A lysine near the start of a helix marked this site, offering both a positive charge and a long hydrocarbon stem. It belonged to our target, a subtilisin inhibitor domain-containing protein from Actinophytocola. Every structure and binding outcome here was computed, and none was measured.

The target sequence: MNLTRIGGALLAAALPFAVTGVASASTSTSLTLTLSSPDGVEEVVELECDPPGGSHPNAKSACVELHMAQGDFDKLADHQPSASCTMEYRPLTAEARGTWHGNPADWRHEFGNDCTLRAATGSVFRF

The starting design, a 64-residue minibinder: HHHHHHHSSNSDDEEEEALRRMYRNFRDKYRKSGGGGDDDEEAERLLRLIQKYLQDFDDSQQQQ

Here is the predicted structure of the unmutated complex.
């Protein structure tokens, strides 16, 4: 029986080309950070990491803090100095949306005032 | 009640101070833990990154 034909279907010819070098170039980080208040004031910046960039005025320190928290915005507080905040109630909502190291990021948290926001988020929402 | 428009040398000074504080605190934490493991490798990369950013501030001081 003549069926052990090693069908030399060598697809190897088509694949080794320029494809692989591009897709693994980096894991992207691109975040839209928003601070808003009930009064309708809204501030928005873009933050990029690795390398740091965007419109964020403190992009380098914000990216370092996010690296420390491994992209978990709830863990940003773990790396901040202790702070004593007033009891003043002037609420702010902080939002982050986009991509952290190629993964979707979607986070929102309301803070009672700017002091508690700063104590919890450091430089990431300092804009 | 201060709102900061973080564009200018003031923003750079605040960012430099934050990076120096983070470097010291992060470095001291890992010294006390004794090192080892995967967390140490990532911590060393982060410390080198902070140093690189701090060097950028030192270099730009000449061009204010």
């Amino acid at each position: 029986m003549n069926l052990t034909r090693i069908g030399g279907a060598l697809l190897a010819a088509a694949l080794p080309f320029a494809v692989t070098g591009v897709a693994s170039a980096s894991t992207s980080t691109s975040l839209t950070l928003t601070l808003s208040s009930p009064d309708g004031v809204e501030e928005v910046v873009e933050l990029e990491c690795d390398p740091p960039g965007g419109s964020h005025p403190n992009a380098k320190s914000a990216c370092v803090e996010l690296h420390m928290a491994q992209g978990d915005f709830d863990k940003l507080a773990d790396h901040q100095p202790s702070a004593s905040c007033t009891m003043e109630y002037r609420p702010l909502t902080a939002e982050a949306r986009g991509t952290w190291h190629g993964n979707p990021a979607d986070w929102r948290h309301e803070f009672g005032n700017d002091c508690t926001l700063r104590a919890a988020t450091g430089s990431v929402f300092r804009f | 009640h201060h709102h900061h428009h973080h564009h200018s040398s003031n923003s750079d000074d605040e960012e430099e101070e934050a990076l120096r504080r983070m470097y010291r605190n992060f470095r001291d934490k890992y010294r006390k833990s004794g090192g080892g493991g995967d967390d140490d490798e990532e911590a060393e990369r982060l410390l080198r990154l902070i140093q690189k950013y701090l060097q950028d501030f030192d270099d730009s001081q000449q061009q204010q």

That lysine was the target's Lys60, and its helix continued through Ser61, Val64, Glu65, His67 and Met68. The binder met it with two helices, the first contributing Glu15, Leu19, Met22 and Phe26, the second Leu46, Ile50, Tyr53, Asp56 and Phe57. Substitutions were always in the binder, and each mutant was built on the current lead and compared with it.

## Mutant 1

Introduced into the starting design, Glu14 to Leu, Glu15 to Met, Ala18 to Gly and Leu49 to Phe produced a large predicted loss in binding. No reliable complex emerged. Glu15 had hydrogen-bonded to the backbone of the target's Ala59, Lys60 and Ser61, a job poorly suited to methionine, though any of the substitutions could have contributed.

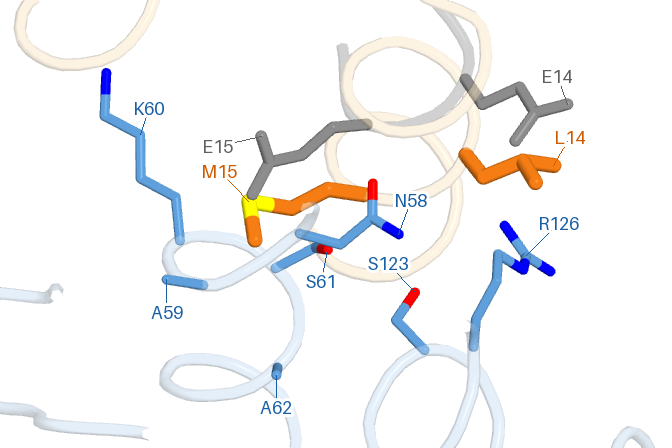
Glu15 to Met and Glu14 to Leu, laid onto the earlier pose near the target's Asn58, Lys60 and Arg126, with old side chains gray, new ones orange and target residues blue. The close-ups each come from a single predicted structure, whose polar contacts are dashed; the discussion ignores those that don't recur across predictions.

## Mutant 2

Under His4 to Tyr, Glu15 to Asp, Phe26 to Met and Leu49 to Phe, modelled affinity moved sharply downward. The binder's position became uncertain. Phe26 had rested on the target's Met68 and Leu49 had grazed His67, but the cause could not be singled out.

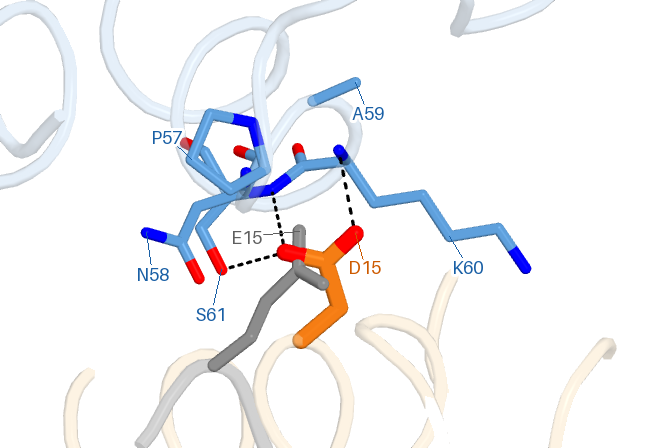
Glu15 to Asp beside the target's Asn58, Lys60 and Ser61.

## Mutant 3

The predicted interaction between the target and the Glu42 to His variant was essentially unaffected. Glu42 had only brushed the target's Gln70, whereas histidine hydrogen-bonded to the backbone of His67. Leu49 also settled against His67, but Asp56 lost its salt bridge to Lys60, perhaps offsetting the gains. The starting design remained the lead.

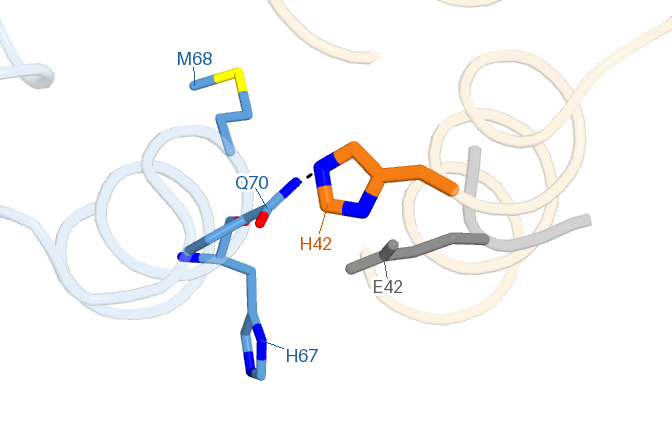
Glu42 to His beside the target's His67, Met68 and Gln70.

## Mutant 4

Predicted affinity for the variant with Glu15 to Lys, Leu46 to Phe and Asp56 to His went far down. There was no trustworthy pose. Both acids facing the target's Lys60 were gone, one replaced by a positive charge, and a bulkier ring replaced the leucine that had met His67 and Met68. Repulsion or crowding was plausible.

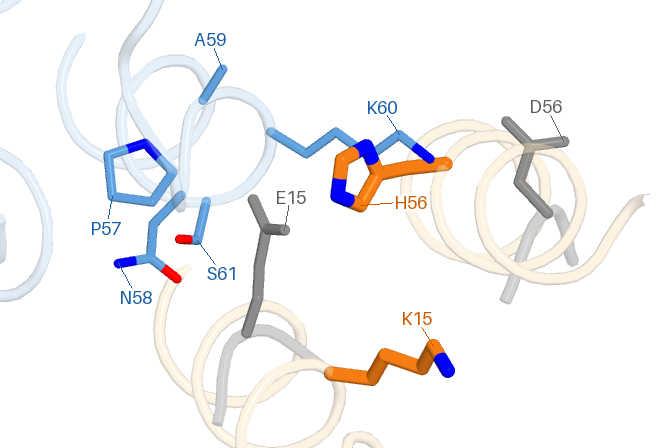
Glu15 to Lys and Asp56 to His, laid onto the earlier pose near the target's Asn58 and Lys60.

## Mutant 5

The variant with Glu15 to Ser, Ala18 to Ser and Lys29 to Arg was predicted to be a much worse binder than the current lead. It could not be placed with confidence. Ala18 and Lys29 had made only glancing contacts, so suspicion fell on position 15, where serine lacked the acid's charge and reach.

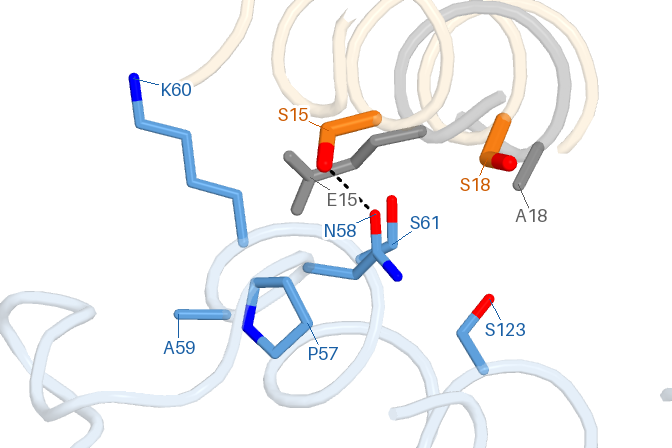
Glu15 to Ser and Ala18 to Ser near the target's Lys60, Ser61 and Ser123.

## Mutant 6

Introduced into the current lead, Met22 to Leu, Leu49 to Met and Asp56 to Glu produced a predicted gain in binding. Leu22 kept methionine's contacts with the target's Val64, Glu65 and Met68, though not Ser61. Met49 lay against His67, which leucine had only skimmed, and Glu56 preserved the salt bridge to Lys60. A closer hydrophobic fit may have helped, but credit was shared, and all three were carried forward.

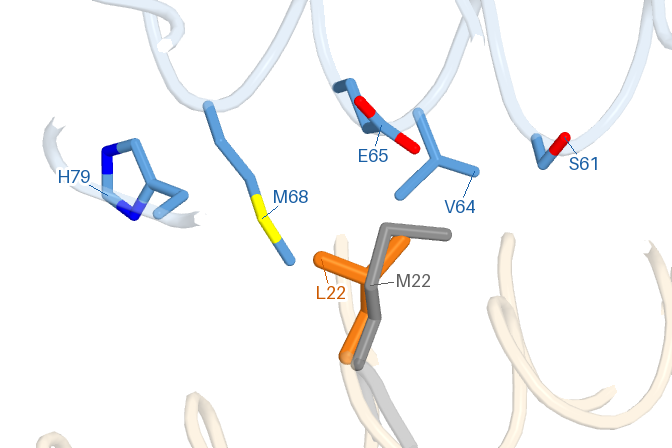
Met22 to Leu beside the target's Val64, Glu65 and Met68.

## Mutant 7

Under Glu15 to Tyr, computed affinity moved steeply downward. No dependable complex remained, and this time a single substitution was responsible. Glu15 had been bonding to the backbone of the target's Lys60 and Ser61. The first turn of a helix exposes amide groups that welcome a negative charge, and a large neutral ring was presumably a poor substitute.

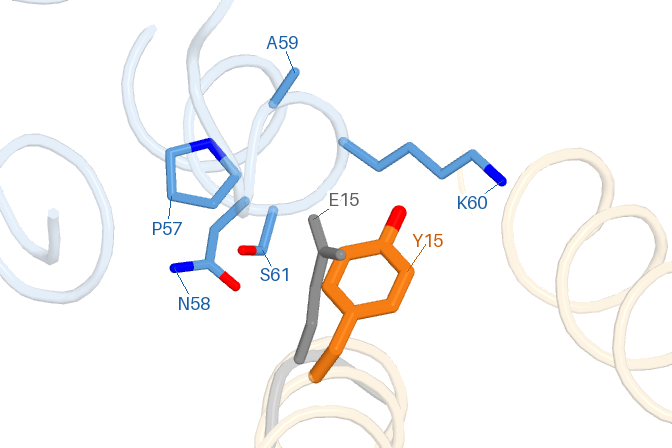
Glu15 to Tyr, laid onto the earlier pose near the target's Asn58, Lys60 and Ser61.

## Mutant 8

The modelled interaction between the target and the Phe57 to Ile variant benefited. Isoleucine touched the target's Lys60 just as phenylalanine had, and Glu56 now leaned against that lysine too. The smaller side chain may have let its neighbor close in on the lysine's stem. This became the current lead.

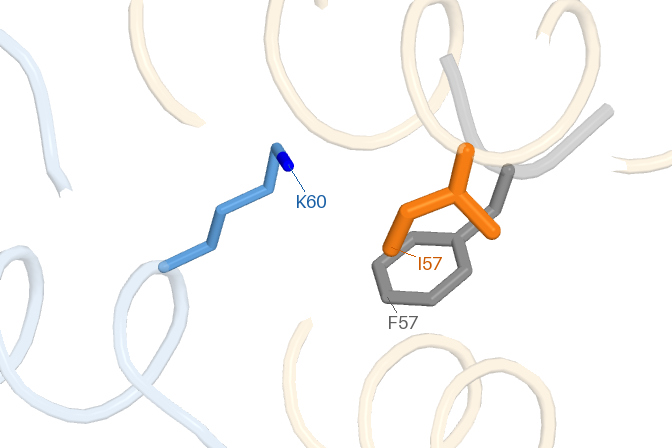
Phe57 to Ile beside the target's Lys60.

## Mutant 9

Predicted affinity for the Glu15 to Asp variant went up. Aspartate kept the hydrogen bonds to the backbone of the target's Lys60 and Ser61 and gave up the one to Ala59. It added a bond to the Ser61 side chain, while its own backbone bonded to Asn58. The shorter acid apparently capped this helix more snugly, even though Leu19 slipped off Val64.

Asp15 was carried forward. It had also appeared in mutant 2, whose loss therefore probably reflected the accompanying substitutions or the earlier background.

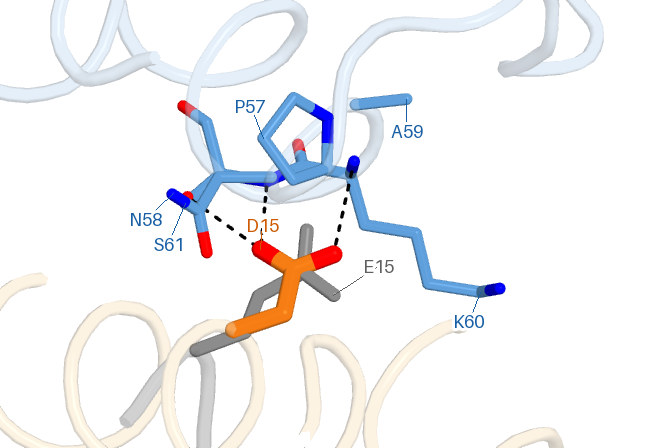
Glu15 to Asp beside the target's Asn58, Ala59, Lys60 and Ser61.

## Mutant 10

The variant with Ser11 to Ala, Leu22 to Gln, Lys29 to Val and Leu47 to Met was a far worse binder than the current lead in the predictions. Its placement was unreliable. Leu22 had covered the target's Val64 and Met68, so a polar amide there was a likely culprit. Valine also could not reproduce Lys29's hydrogen bond to the backbone of Asp78.

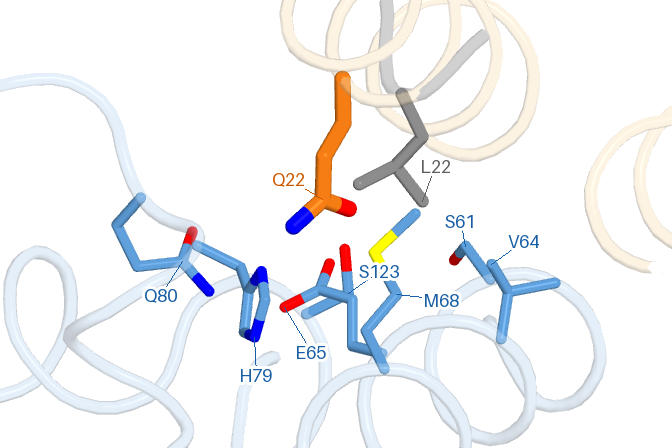
Leu22 to Gln, laid onto the earlier pose near the target's Val64, Glu65 and Met68.

## Mutant 11

Introduced into the current lead, Arg21 to Trp produced no net change in predicted binding. Arginine had sat near the like charge of the target's Arg126, whereas tryptophan spread over His79, Gln80 and Pro81. Other contacts shifted both ways, with Leu19 regaining Val64, Leu22 leaving Ser61 and Leu46 leaving Met68. The changes may have cancelled, and Arg21 stayed.

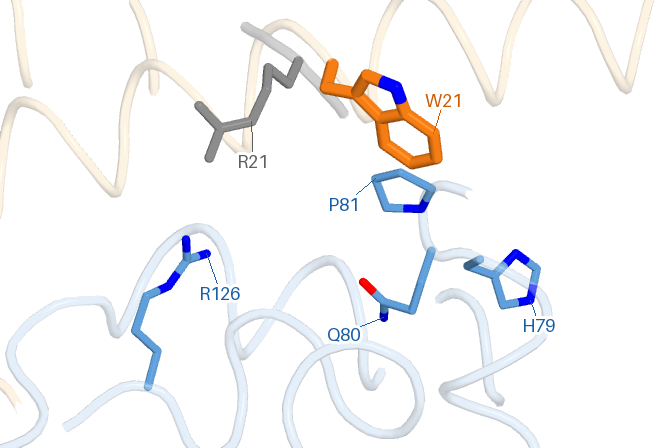
Arg21 to Trp near the target's His79, Gln80, Pro81 and Arg126.

## Mutant 12

Under His1 to Asn, Ser11 to Ala, Phe26 to Gln and Asp40 to Gly, expected affinity moved upward. Ala11 touched the target's Pro57 as serine had, Gln26 largely gave up the contact with Met68, and positions 1 and 40 stayed clear of the target. Lys29 lost its bond to Asp78, and Leu46 left His67. These contacts did not explain the gain, but all four substitutions were kept.

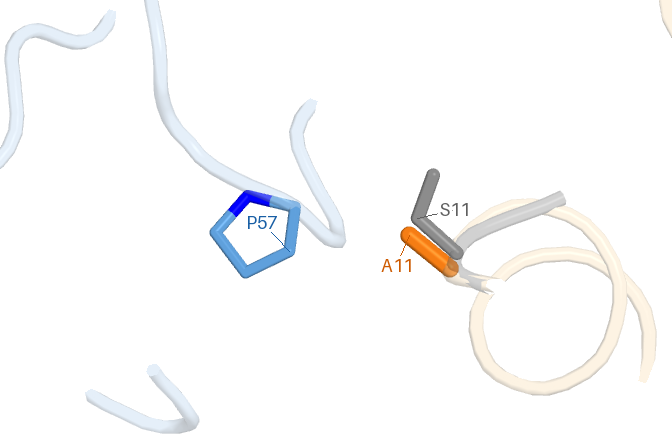
Ser11 to Ala beside the target's Pro57.

## Mutant 13

The computed interaction between the target and the Ser60 to Ile variant was about the same as before. Neither side chain at the binder's position 60 made lasting contact with the target, so the added hydrophobic surface seemingly had no partner. Serine stayed.

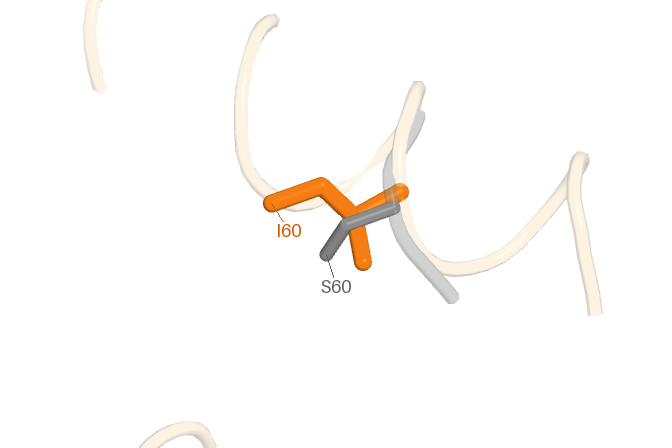
Ser60 to Ile, with no target residue close enough to be drawn.

## Mutant 14

Predicted affinity for the variant with Glu14 to Met, Arg45 to Asp and Tyr53 to Phe went down. Phe53 retained tyrosine's contacts with the target's Pro52, Lys60 and Val64, and position 45 remained outside the interface. Met14, however, traded a salt bridge with Arg126 for a light touch on Asn58. That seemed the likeliest cost, despite a new hydrogen bond from Glu42 to the target's Gln70.

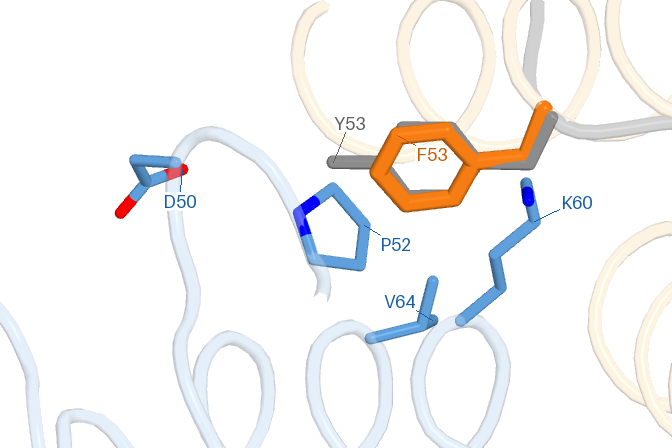
Tyr53 to Phe beside the target's Pro52, Lys60 and Val64.

## Mutant 15

The variant with Glu14 to Gln, Leu19 to Met and Leu22 to Ile was modelled as a much worse binder than the current lead. Gln14 exchanged the salt bridge to the target's Arg126 for a hydrogen bond to Asn58, and Asp15 lost its own backbone bond to Asn58. Met19 gained Val64, while Ile22 lost Ser61. Weaker polar anchoring may have mattered, as may the altered side-chain shapes.

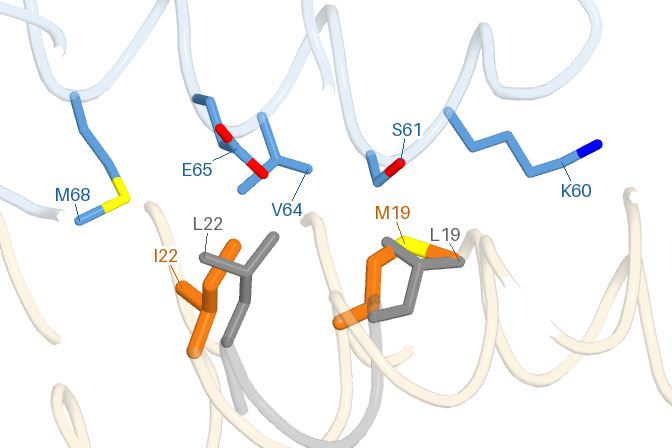
Leu22 to Ile and Leu19 to Met near the target's Lys60, Ser61, Val64 and Met68.

## Mutant 16

Introduced into the current lead, Glu14 to Leu, Leu19 to Gln and Met49 to Gln produced a severe predicted loss in binding. No convincing complex was found. The acid paired with the target's Arg126 was gone, and polar amides replaced hydrophobic side chains at Lys60 and Ser61, and at Val64 and His67. Each change could have hurt.

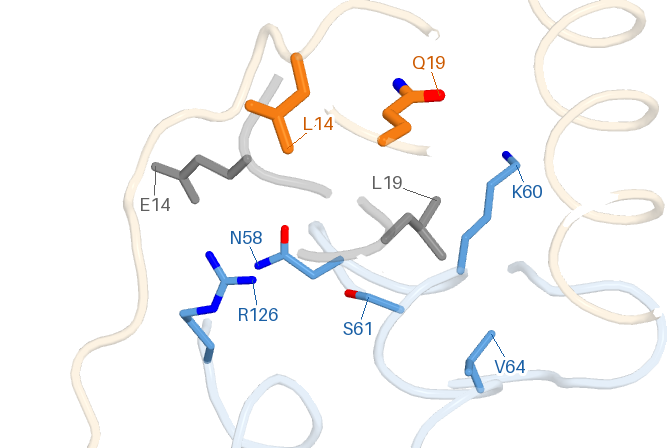
Leu19 to Gln and Glu14 to Leu, laid onto the earlier pose near the target's Lys60, Ser61 and Arg126.

## Mutant 17

Under Leu19 to Asp, predicted affinity moved far downward. The binder again lacked a well-defined position. Leu19 had nestled against the target's Lys60 and Ser61. Despite the lysine's charge, this spot apparently called for hydrophobic cover rather than an acid, which is costly to bury.

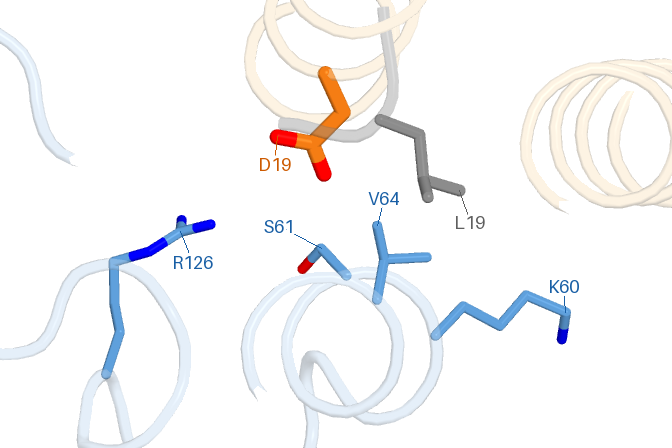
Leu19 to Asp, laid onto the earlier pose near the target's Lys60, Ser61 and Val64.

## The final design

The overall best was mutant 12, which included the substitutions from mutants 6, 8 and 9. It was predicted to bind far better than the starting design, with a confidently modelled interface.

Its sequence: NHHHHHHSSNADDEDEEALRRLYRNQRDKYRKSGGGGDDGEEAERLLRMIQKYLQEIDDSQQQQ

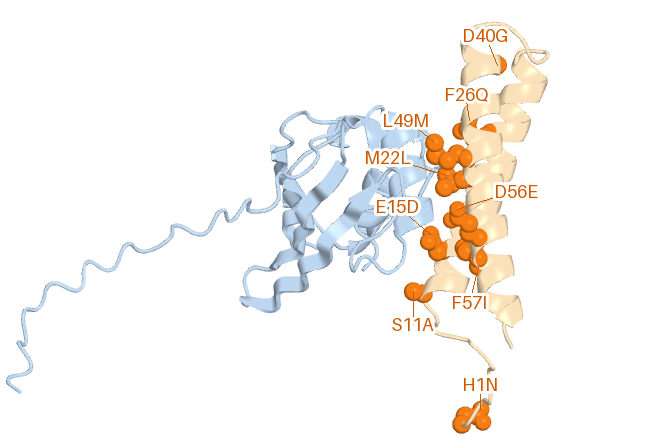
The final complex, with the target pale blue, the binder pale orange and side chains that differ from the start as orange spheres.

So what did this target want? The predictions favored an acid at binder position 15, preferably aspartate, to cap the target's helix at Lys60 and Ser61. Around the stem of Lys60 they favored Leu19, Tyr53 and Ile57, with Glu56 alongside. Further along, hydrophobic Leu22, Leu46, Met49 and Ile50 together covered the target's Val64, His67 and Met68. At the edges, Glu14 paired with the target's Arg126 and Arg21 with Glu65, although tryptophan served about as well at position 21.

The clearest things to avoid were a bulky neutral ring at position 15 and an acid at position 19. Combined substitutions also argued, less firmly, against removing the charge at 14 or putting polar side chains at 22 and 49. Extra contacts at the rim brought no predicted gain by themselves.